# An antibody on the helices and loops of a barstar family protein

A lone tryptophan stood among the acidic and hydrophobic residues of this site on a barstar family protein from Streptomyces. The binder was an antibody Fv, numbered sequentially along each chain. All structures and outcomes here were computed, and none was measured.

Target: MTFVGEEEIARLLTDAPLEKLFLLRLRTKGSGDREAIFEAFRRDLPMDPPVQTAHSWEALSDSLFGGLLSLASTRVVILWEDAAQHESLRAGATGEALSILTEVAELLSSPQVTGGNSKLVAVLIPVGVEH

Starting design: VH: QVQLVQSGAEVKKPGSSVKVSCKASGGSSSRRIDIWVRQAPGQGLEWMGRILPRIGQVNYAQKFQGRVTITADKSTTTAYMELSSLRSEDTAVYYCARLRFRYGRLYEIDWGQGTLVTVSS VL: DIQMTQSPSTLSASVGDRVTITCRASQSVGSELAWYQQKPGKAPKLLIYKASTLSSGVPSRFSGSGSGTEFTLTISSLQPDDFATYYCQQDWEIPSTFGQGTKLEIK

The two are predicted to dock like this:
């Protein structure tokens, strides 16, 4: 997980080589509610098996792992643009979601887990000039 | 502290096949990687292959490609390794290992007790 | 395949000694390196993963270091329970490969 400025985000998006980087934009609309987090994951991130209703954090993590594992790209960026609005990033549902993203990224870096198709999954959280 | 229990020792003739089972005591989970490793008498450890039961994905070391089949039932705790066209140099202790992962945990690995397979004419 | 070479092949030491075992990879494996302990007739036991992370329940006298192609397992004060064979393993690519082993014997 990396906190980055908007200028660094823009540079990454501008300088990325064609087809080297798979970008996923996670939008929680500044909400820290559990249901809003689950909806954002279902809408914005690959889920396999699909998550149709609110579920346990374990089920969400498992479906995210499956969805990301099936992507062809080995370089994935999850940009969580609105994570830093009105809540602590390490508490509540926001903290659970960040833990899931981080731990799934670590799982996907393992050749034993991926069958030799290890992925670099970066979780980027933009930080503004105002908090 | 999960214990993996493997099937018992076997004596086989050249050209035959052996199927070794590996079962966890306790619950079942598809959130795992099953790995097979062997060790010939007086020799080191040799990685044979692995399976991710959740999606049925297998990989084998090239040395065993075509002779080894690794399977697992994602609804049970049991994995299998079958080695065909046995030769005397396949005499070894065969280990299963299980890398378990779940929310928050990646690097819990358990080993079976080993299964001696002896290939003699 | 990535070849893993351990040194020494055999090491004689006394209780209380500081022991160092080295593992060299034929190409970079980053930090994807594990250390195992194996006693006769027993399955291997994971000591260290990710080059330097101690596995749960492993005594703190065990430590690992290194990255890339050279790695070290250190036992700071050898105990009677530590006489065993030690293997390194790379998990950087498939197939995973083991070093040939280092037998640690009582002097």
């Amino acid at each position: 997980m990396t906190f980055v400025g908007e200028e660094e985000i823009a540079r990454l998006l501008t300088d990325a080589p064609l087809e080297k980087l798979f970008l996923l934009r996670l939008r929680t609309k500044g909400s820290g509610d559990r249901e809003a987090i689950f909806e954002a994951f279902r809408r914005d991130l690959p889920m396999d098996p699909p998550v149709q209703t609110a579920h346990s954090w374990e089920a969400l993590s498992d479906s995210l792992f499956g969805g990301l594992l099936s992507l062809a790209s080995t370089r994935v960026v999850i940009l969580w643009e609105d994570a830093a609005q009105h809540e602590s990033l390490r508490a509540g549902a926001t903290g659970e979601a960040l833990s899931i993203l981080t731990e799934v990224a670590e799982l996907l870096s393992s050749p034993q887990v991926t069958g030799g198709n290890s992925k670099l999954v970066a979780v980027l959280i933009p930080v503004g000039v105002e908090h | 502290q999960v214990q993996l229990v493997q099937s018992g020792a076997e004596v086989k003739k050249p050209g035959s096949s052996v199927k070794v089972s590996c079962k966890a005591s306790g619950g079942s989970s598809s959130r795992r990687i099953d790995i097979w490793v062997r060790q010939a008498p007086g020799q080191g450890l040799e990685w044979m292959g692995r399976i991710l039961p959740r999606i049925g994905q297998v990989n084998y070391a090239q040395k065993f490609q075509g002779r080894v089949t690794i399977t697992a039932d994602k609804s049970t705790t049991t994995a299998y390794m079958e080695l065909s066209s046995l030769r005397s140099e396949d005499t070894a202790v065969y280990y299963c290992a299980r890398l378990r992962f779940r929310y928050g945990r990646l690097y819990e690995i358990d080993w079976g007790q080993g299964t001696l397979v002896t290939v003699s004419s | 395949d990535i070849q893993m070479t351990q040194s020494p092949s055999t090491l004689s030491a006394s209780v209380g000694d500081r022991v160092t075992i080295t593992c060299r990879a034929s190409q970079s494996v980053g930090s994807e390196l594990a250390w195992y302990q194996q006693k006769p007739g027993k399955a291997p036991k994971l000591l260290i993963y990710k080059a330097s992370t101690l596995s749960s329940g492993v005594p703190s006298r065990f430590s690992g270091s290194g990255s890339g192609t050279e790695f070290t397992l250190t036992i700071s004060s050898l105990q009677p329970d530590d006489f065993a064979t030690y293997y390194c393993q790379q998990d950087w690519e498939i197939p995973s490969t083991f070093g040939q082993g280092t037998k640690l014997e009582i002097k």

Each variant was built on the incumbent, the best design so far, and compared with it. Below, mutated positions belong to the antibody and their contact partners to the target.

## The heavy-chain loops and the acidic helices

The first variant was heavy-chain Q57I + Y103D. Gln57 had grazed Val113 through Gly115, while Tyr103 lay against Glu58 and Ile100 and hydrogen-bonded to Glu96. According to the prediction, the pair made the binder far worse at holding the target. No reliable pose emerged, perhaps because aspartate brought negative charge to a patch of glutamates.

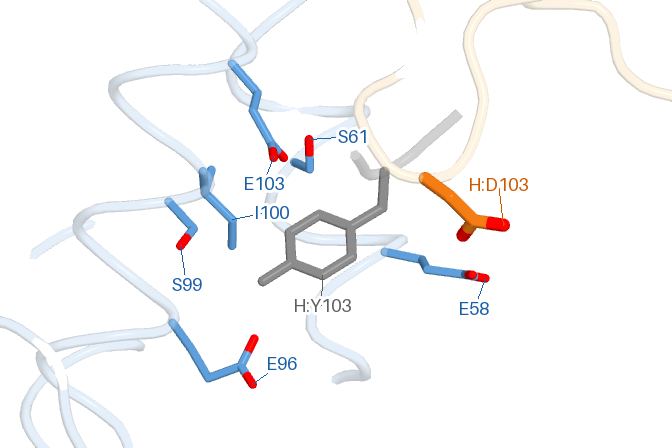
Heavy-chain Y103D overlaid on the incumbent's pose near Glu58, Glu96 and Ile100, with the old side chain gray, the new orange and target residues blue. These views use one predicted model apiece and draw its polar contacts as dashes; some don't hold up in repeat predictions, and the text doesn't count them.

Next came heavy-chain R31K + L52F + R54F. Arg31 had rested on Asp62, Leu52 had brushed Leu69 and Val113, and Arg54 had met Asp48 and Phe65 while forming a salt bridge with Asp62. The modelled interaction gained strength, and this variant became the incumbent. Lys31 now bridged to Asp62, Phe52 packed against Leu69 and Val113, and Phe54 covered Asp48, Gly66 and Leu69. Together they seemed to preserve the charge pairing while burying more hydrophobic surface.

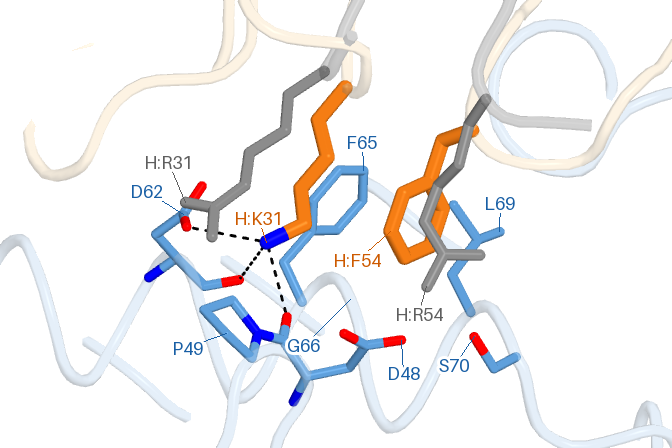
Heavy-chain R31K and R54F near target Asp48, Asp62, Gly66 and Leu69.

## The target loop around Gln112

Heavy-chain I33V + light-chain E32L altered an isoleucine that skimmed Gln112 and Val113 and a glutamate that touched Pro111 and hydrogen-bonded to Ser110. The pair left a much weaker predicted binder. Its placement was uncertain, though a leucine side chain could not have kept that hydrogen bond.

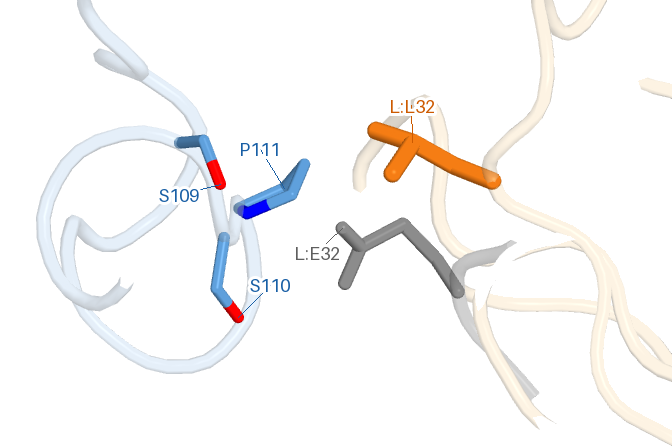
Light-chain E32L beside target Ser109, Ser110 and Pro111.

In heavy-chain R50K + Y107E + light-chain D91G, both Arg50 and Asp91 had hydrogen-bonded to Gln112, and Tyr107 had leaned on the target's Leu107. The prediction had this variant holding the target far less well. It found no settled pose. Lysine offers fewer hydrogen-bond donors than arginine and glutamate suits leucine poorly, so several losses may have combined.

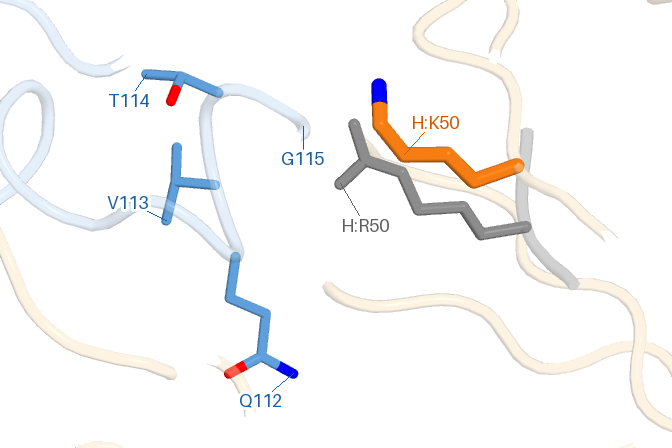
Heavy-chain R50K beside target Gln112 through Gly115.

## CDR-H2 and the tip of CDR-H3

Heavy-chain Q57K + Y103D replaced a glutamine now bonded to the Gly115 backbone and a tyrosine that spanned Trp57, Glu58, Ser61, Ser99, Ile100 and Glu103 while bonding to Glu96. The computed interaction lost much of its strength. Again no pose was dependable, which cast suspicion on the recurring aspartate, although position 57 had changed both times.

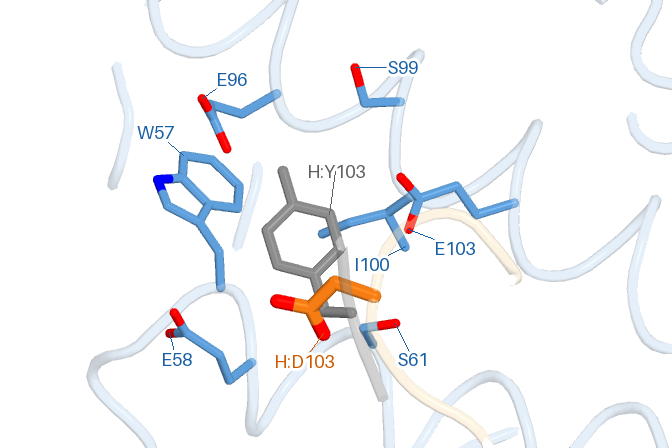
Heavy-chain Y103D overlaid on the incumbent's pose near target Trp57, Glu58 and Glu96.

Heavy-chain P53L + I55R + light-chain D91S followed. Pro53 had no lasting contact, Ile55 sat on Leu69, and Asp91 bonded through its backbone to Gln112. The result was a far weaker binder in the model. Leu53 stayed clear of the target and Ser91 still bonded to Gln112, but Arg55 only grazed Asp48, Gly66 and Ser70, and heavy-chain Gln57 lost Gly115. Leaving Leu69 probably contributed, as might removing a loop-stiffening proline.

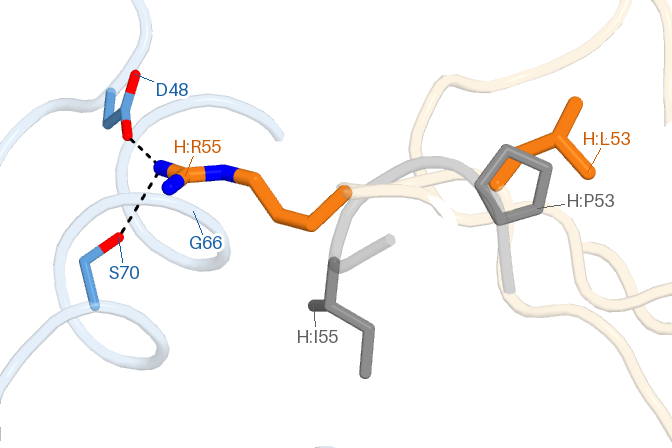
Heavy-chain I55R and P53L with target Asp48, Gly66 and Ser70.

Heavy-chain R50M + Y103L exchanged the arginine bonded to Gln112 and the tyrosine bonded to Glu96 for nonpolar residues. By prediction, this made the binder far worse at holding the target. No trustworthy pose resulted, and hydrophobic bulk apparently could not substitute for one or both polar groups.

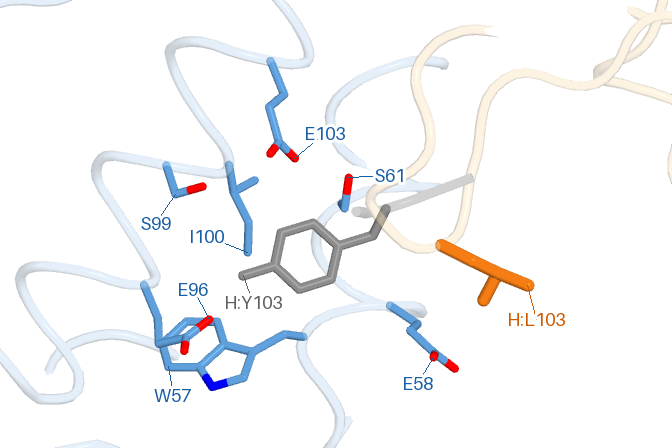
Heavy-chain Y103L near target Trp57, Glu96 and Ile100.

## The surface around Asp48 and Phe65

Heavy-chain S30R + F101H changed a serine without steady contacts and a phenylalanine nestled against Phe65, Leu107 and Val113. The predicted interaction grew stronger, making this the incumbent. In a shifted pose, Arg30 formed a salt bridge with Asp48 and lay along Pro49, Asp62 and Gly66, while His101 retained Leu107 and Val113. Heavy-chain Ser29 bonded to Asp62, and Lys31 traded its salt bridge for a hydrogen bond to Ser61. Wider coverage of the acidic edge likely helped, though neither mutation was tried alone.

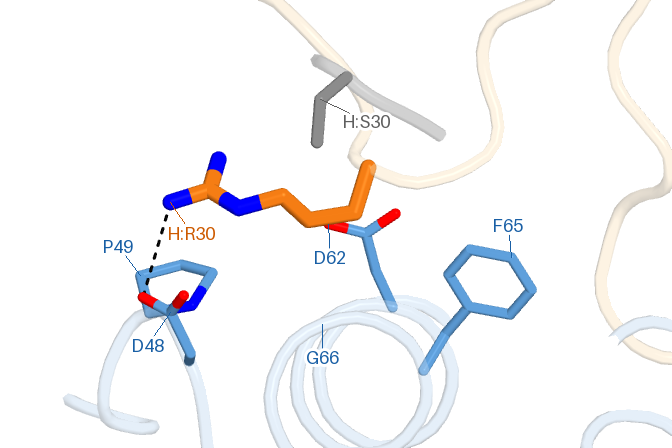
Heavy-chain S30R with target Asp48, Pro49, Asp62 and Gly66.

Heavy-chain I55Y + light-chain D91S replaced an isoleucine now touching Leu69, Thr114 and Asn117 and an aspartate hydrogen-bonded to Gln112. These left the binder much weaker by computation. Ser91 still bonded to Gln112, though no longer through its backbone. Tyr55 moved onto Phe65, Gly66 and Leu69, the pose shifted, and heavy-chain Arg30 lost its bridge to Asp48. The larger ring may have displaced the neighboring loops.

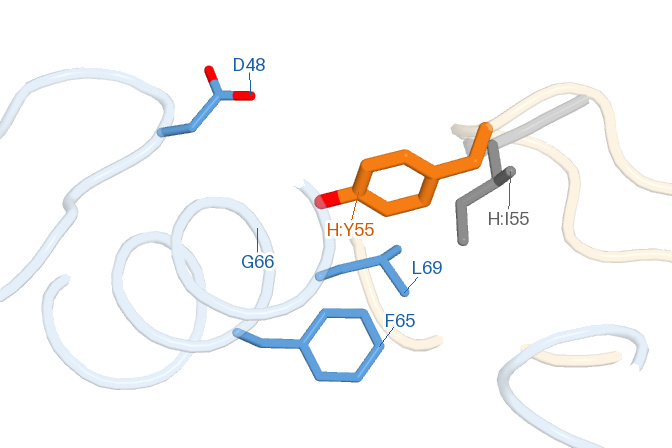
Heavy-chain I55Y with target Asp48, Phe65, Gly66 and Leu69.

## CDR-H3 and the flanks of the site

In heavy-chain I33V + R102K + light-chain I94V, Ile33 had brushed Val113, Arg102 had formed a salt bridge with Glu58, and Ile94 had rested on Gly115. According to the prediction, the variant held the target less well. Neither valine kept a steady contact, Lys102 merely skimmed Glu58 and Glu103, and heavy-chain Arg50 lost its bonds to the target backbone. These conservative substitutions seemed to sacrifice needed reach.

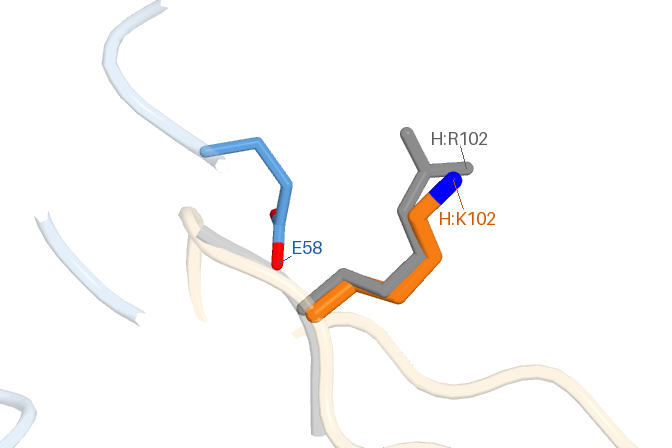
Heavy-chain R102K beside target Glu58.

Heavy-chain I55Y + G104Y replaced the isoleucine on Leu69 and a glycine whose backbone bonded to Glu103. The modelled interaction fell far below the incumbent's strength. With no clear pose to inspect, crowding by either ring was only a plausible explanation.

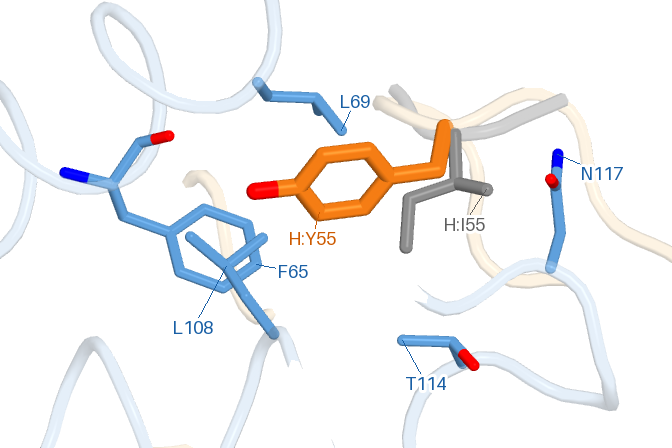
Heavy-chain I55Y overlaid on the incumbent's pose near target Leu69, Thr114 and Asn117.

Heavy-chain G104Y + L106S changed the same glycine along with a leucine that had no persistent contact. They left a far weaker predicted binder. It too lacked a reliable pose, suggesting that the close approach to Glu103 left no room for tyrosine, although Leu106 might have supported the loop.

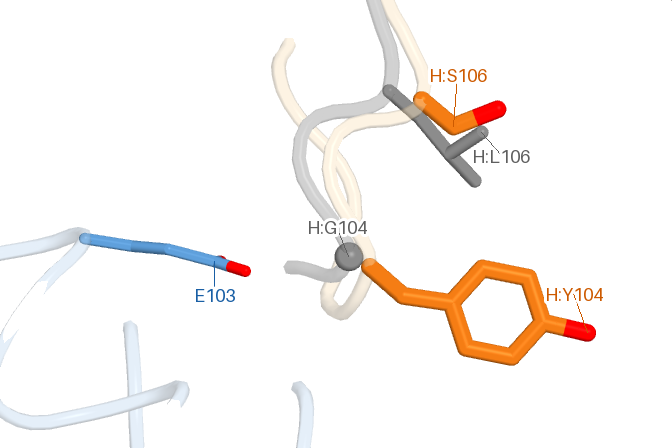
Heavy-chain G104Y and L106S overlaid on the incumbent's pose beside target Glu103.

Heavy-chain F52L + Y103F shrank the residue covering Phe65 and Val113 and removed the hydroxyl from the tyrosine bonded to Glu96. The prediction made this binder far worse at holding the target. No pose was secure. A ring at 103 may not have sufficed without its hydroxyl, but reduced packing at 52 could also have mattered.

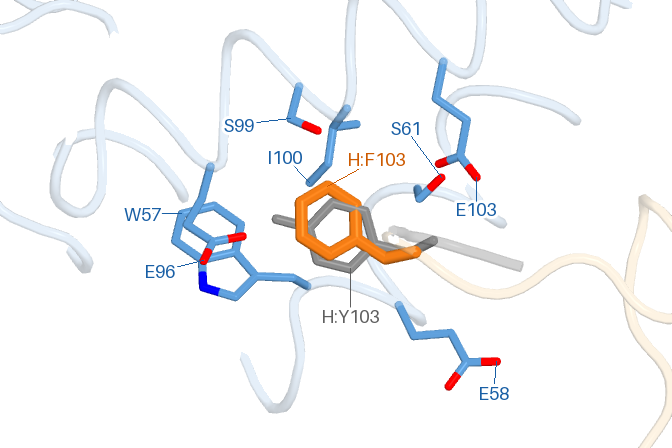
Heavy-chain Y103F near target Trp57, Glu96 and Ile100.

Heavy-chain I55Y + Y103G enlarged the residue on Leu69 and removed the side chain lying across Trp57, Glu58, Ser99 and Ile100. The computed interaction weakened greatly. It had no dependable pose, consistent with losing a broad anchor, although Tyr55 had also appeared in other much weaker predictions.

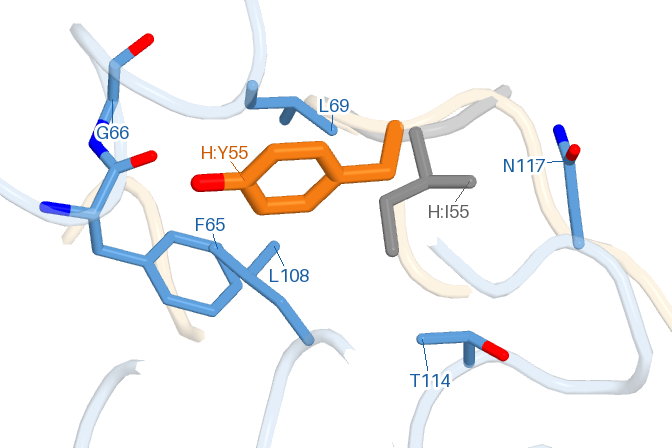
Heavy-chain I55Y overlaid on the incumbent's pose near target Phe65, Leu69 and Thr114.

In heavy-chain I33V + Q57D + light-chain W92G, Ile33 and Trp92 had only grazed Val113 and Gln112, respectively, while Gln57 bonded to the Gly115 backbone and touched Asn117. The variant was predicted to be a much weaker binder. Val33 packed against Gln112 and Val113, but Gly92 merely brushed Pro111 and Asp57 lost the hydrogen bond, perhaps because it was shorter and lacked a side-chain donor. Heavy-chain Arg30 also switched its salt bridge from Asp48 to Asp62.

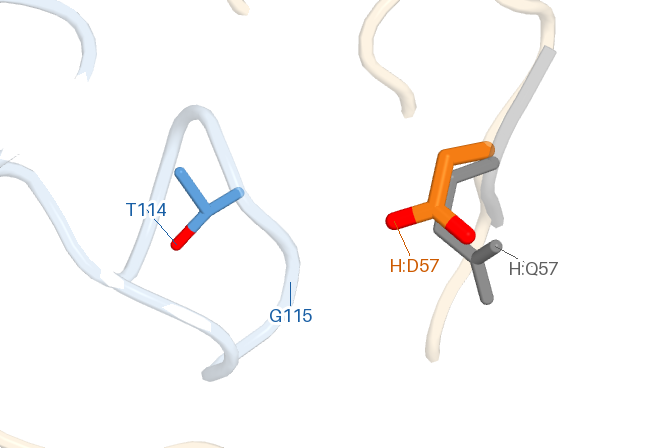
Heavy-chain Q57D beside target Thr114 and Gly115.

## The interface as a whole

The best design carried heavy-chain S30R + R31K + L52F + R54F + F101H. It was predicted to bind far better than the start, with moderate confidence in its interface.

Final design: VH: QVQLVQSGAEVKKPGSSVKVSCKASGGSSRKRIDIWVRQAPGQGLEWMGRIFPFIGQVNYAQKFQGRVTITADKSTTTAYMELSSLRSEDTAVYYCARLRHRYGRLYEIDWGQGTLVTVSS VL: DIQMTQSPSTLSASVGDRVTITCRASQSVGSELAWYQQKPGKAPKLLIYKASTLSSGVPSRFSGSGSGTEFTLTISSLQPDDFATYYCQQDWEIPSTFGQGTKLEIK

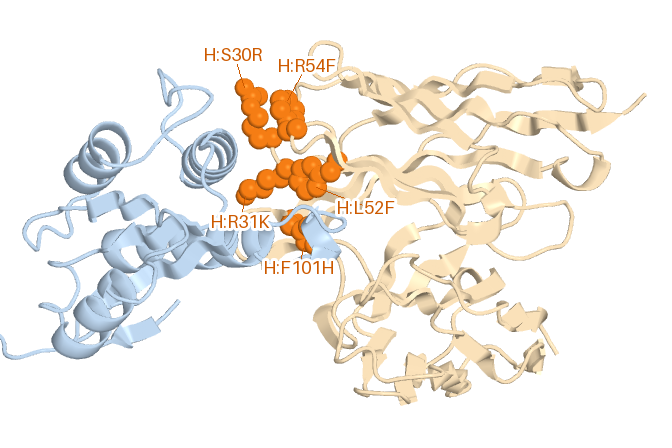
The final complex, with the target pale blue, the binder pale orange and side chains differing from the start as orange spheres.

The predictions favored positive charge facing the target's acids: heavy-chain Arg30 at Asp48, Arg102 at Glu58, and Arg105 at Glu103 and Glu106. Beside these, they favored heavy-chain Tyr103, packed between Trp57 and Ile100 and bonded to Glu96, followed by the compact Gly104.

The hydrophobic patch of Phe65, Leu69, Leu107 and Val113 suited rings at heavy-chain 52 and 101 and isoleucine at 55. The target's stretch from Gln112 to Gly115 called for hydrogen-bond partners, supplied by heavy-chain Arg50, Gln57 and Asn59 and light-chain Asp91.

Because mutations always came in groups, these preferences remained inferences. The predictions argued against replacing heavy-chain Tyr103, adding bulk at heavy-chain 55 or 104, and stripping the polar groups that held Gln112 and Gly115.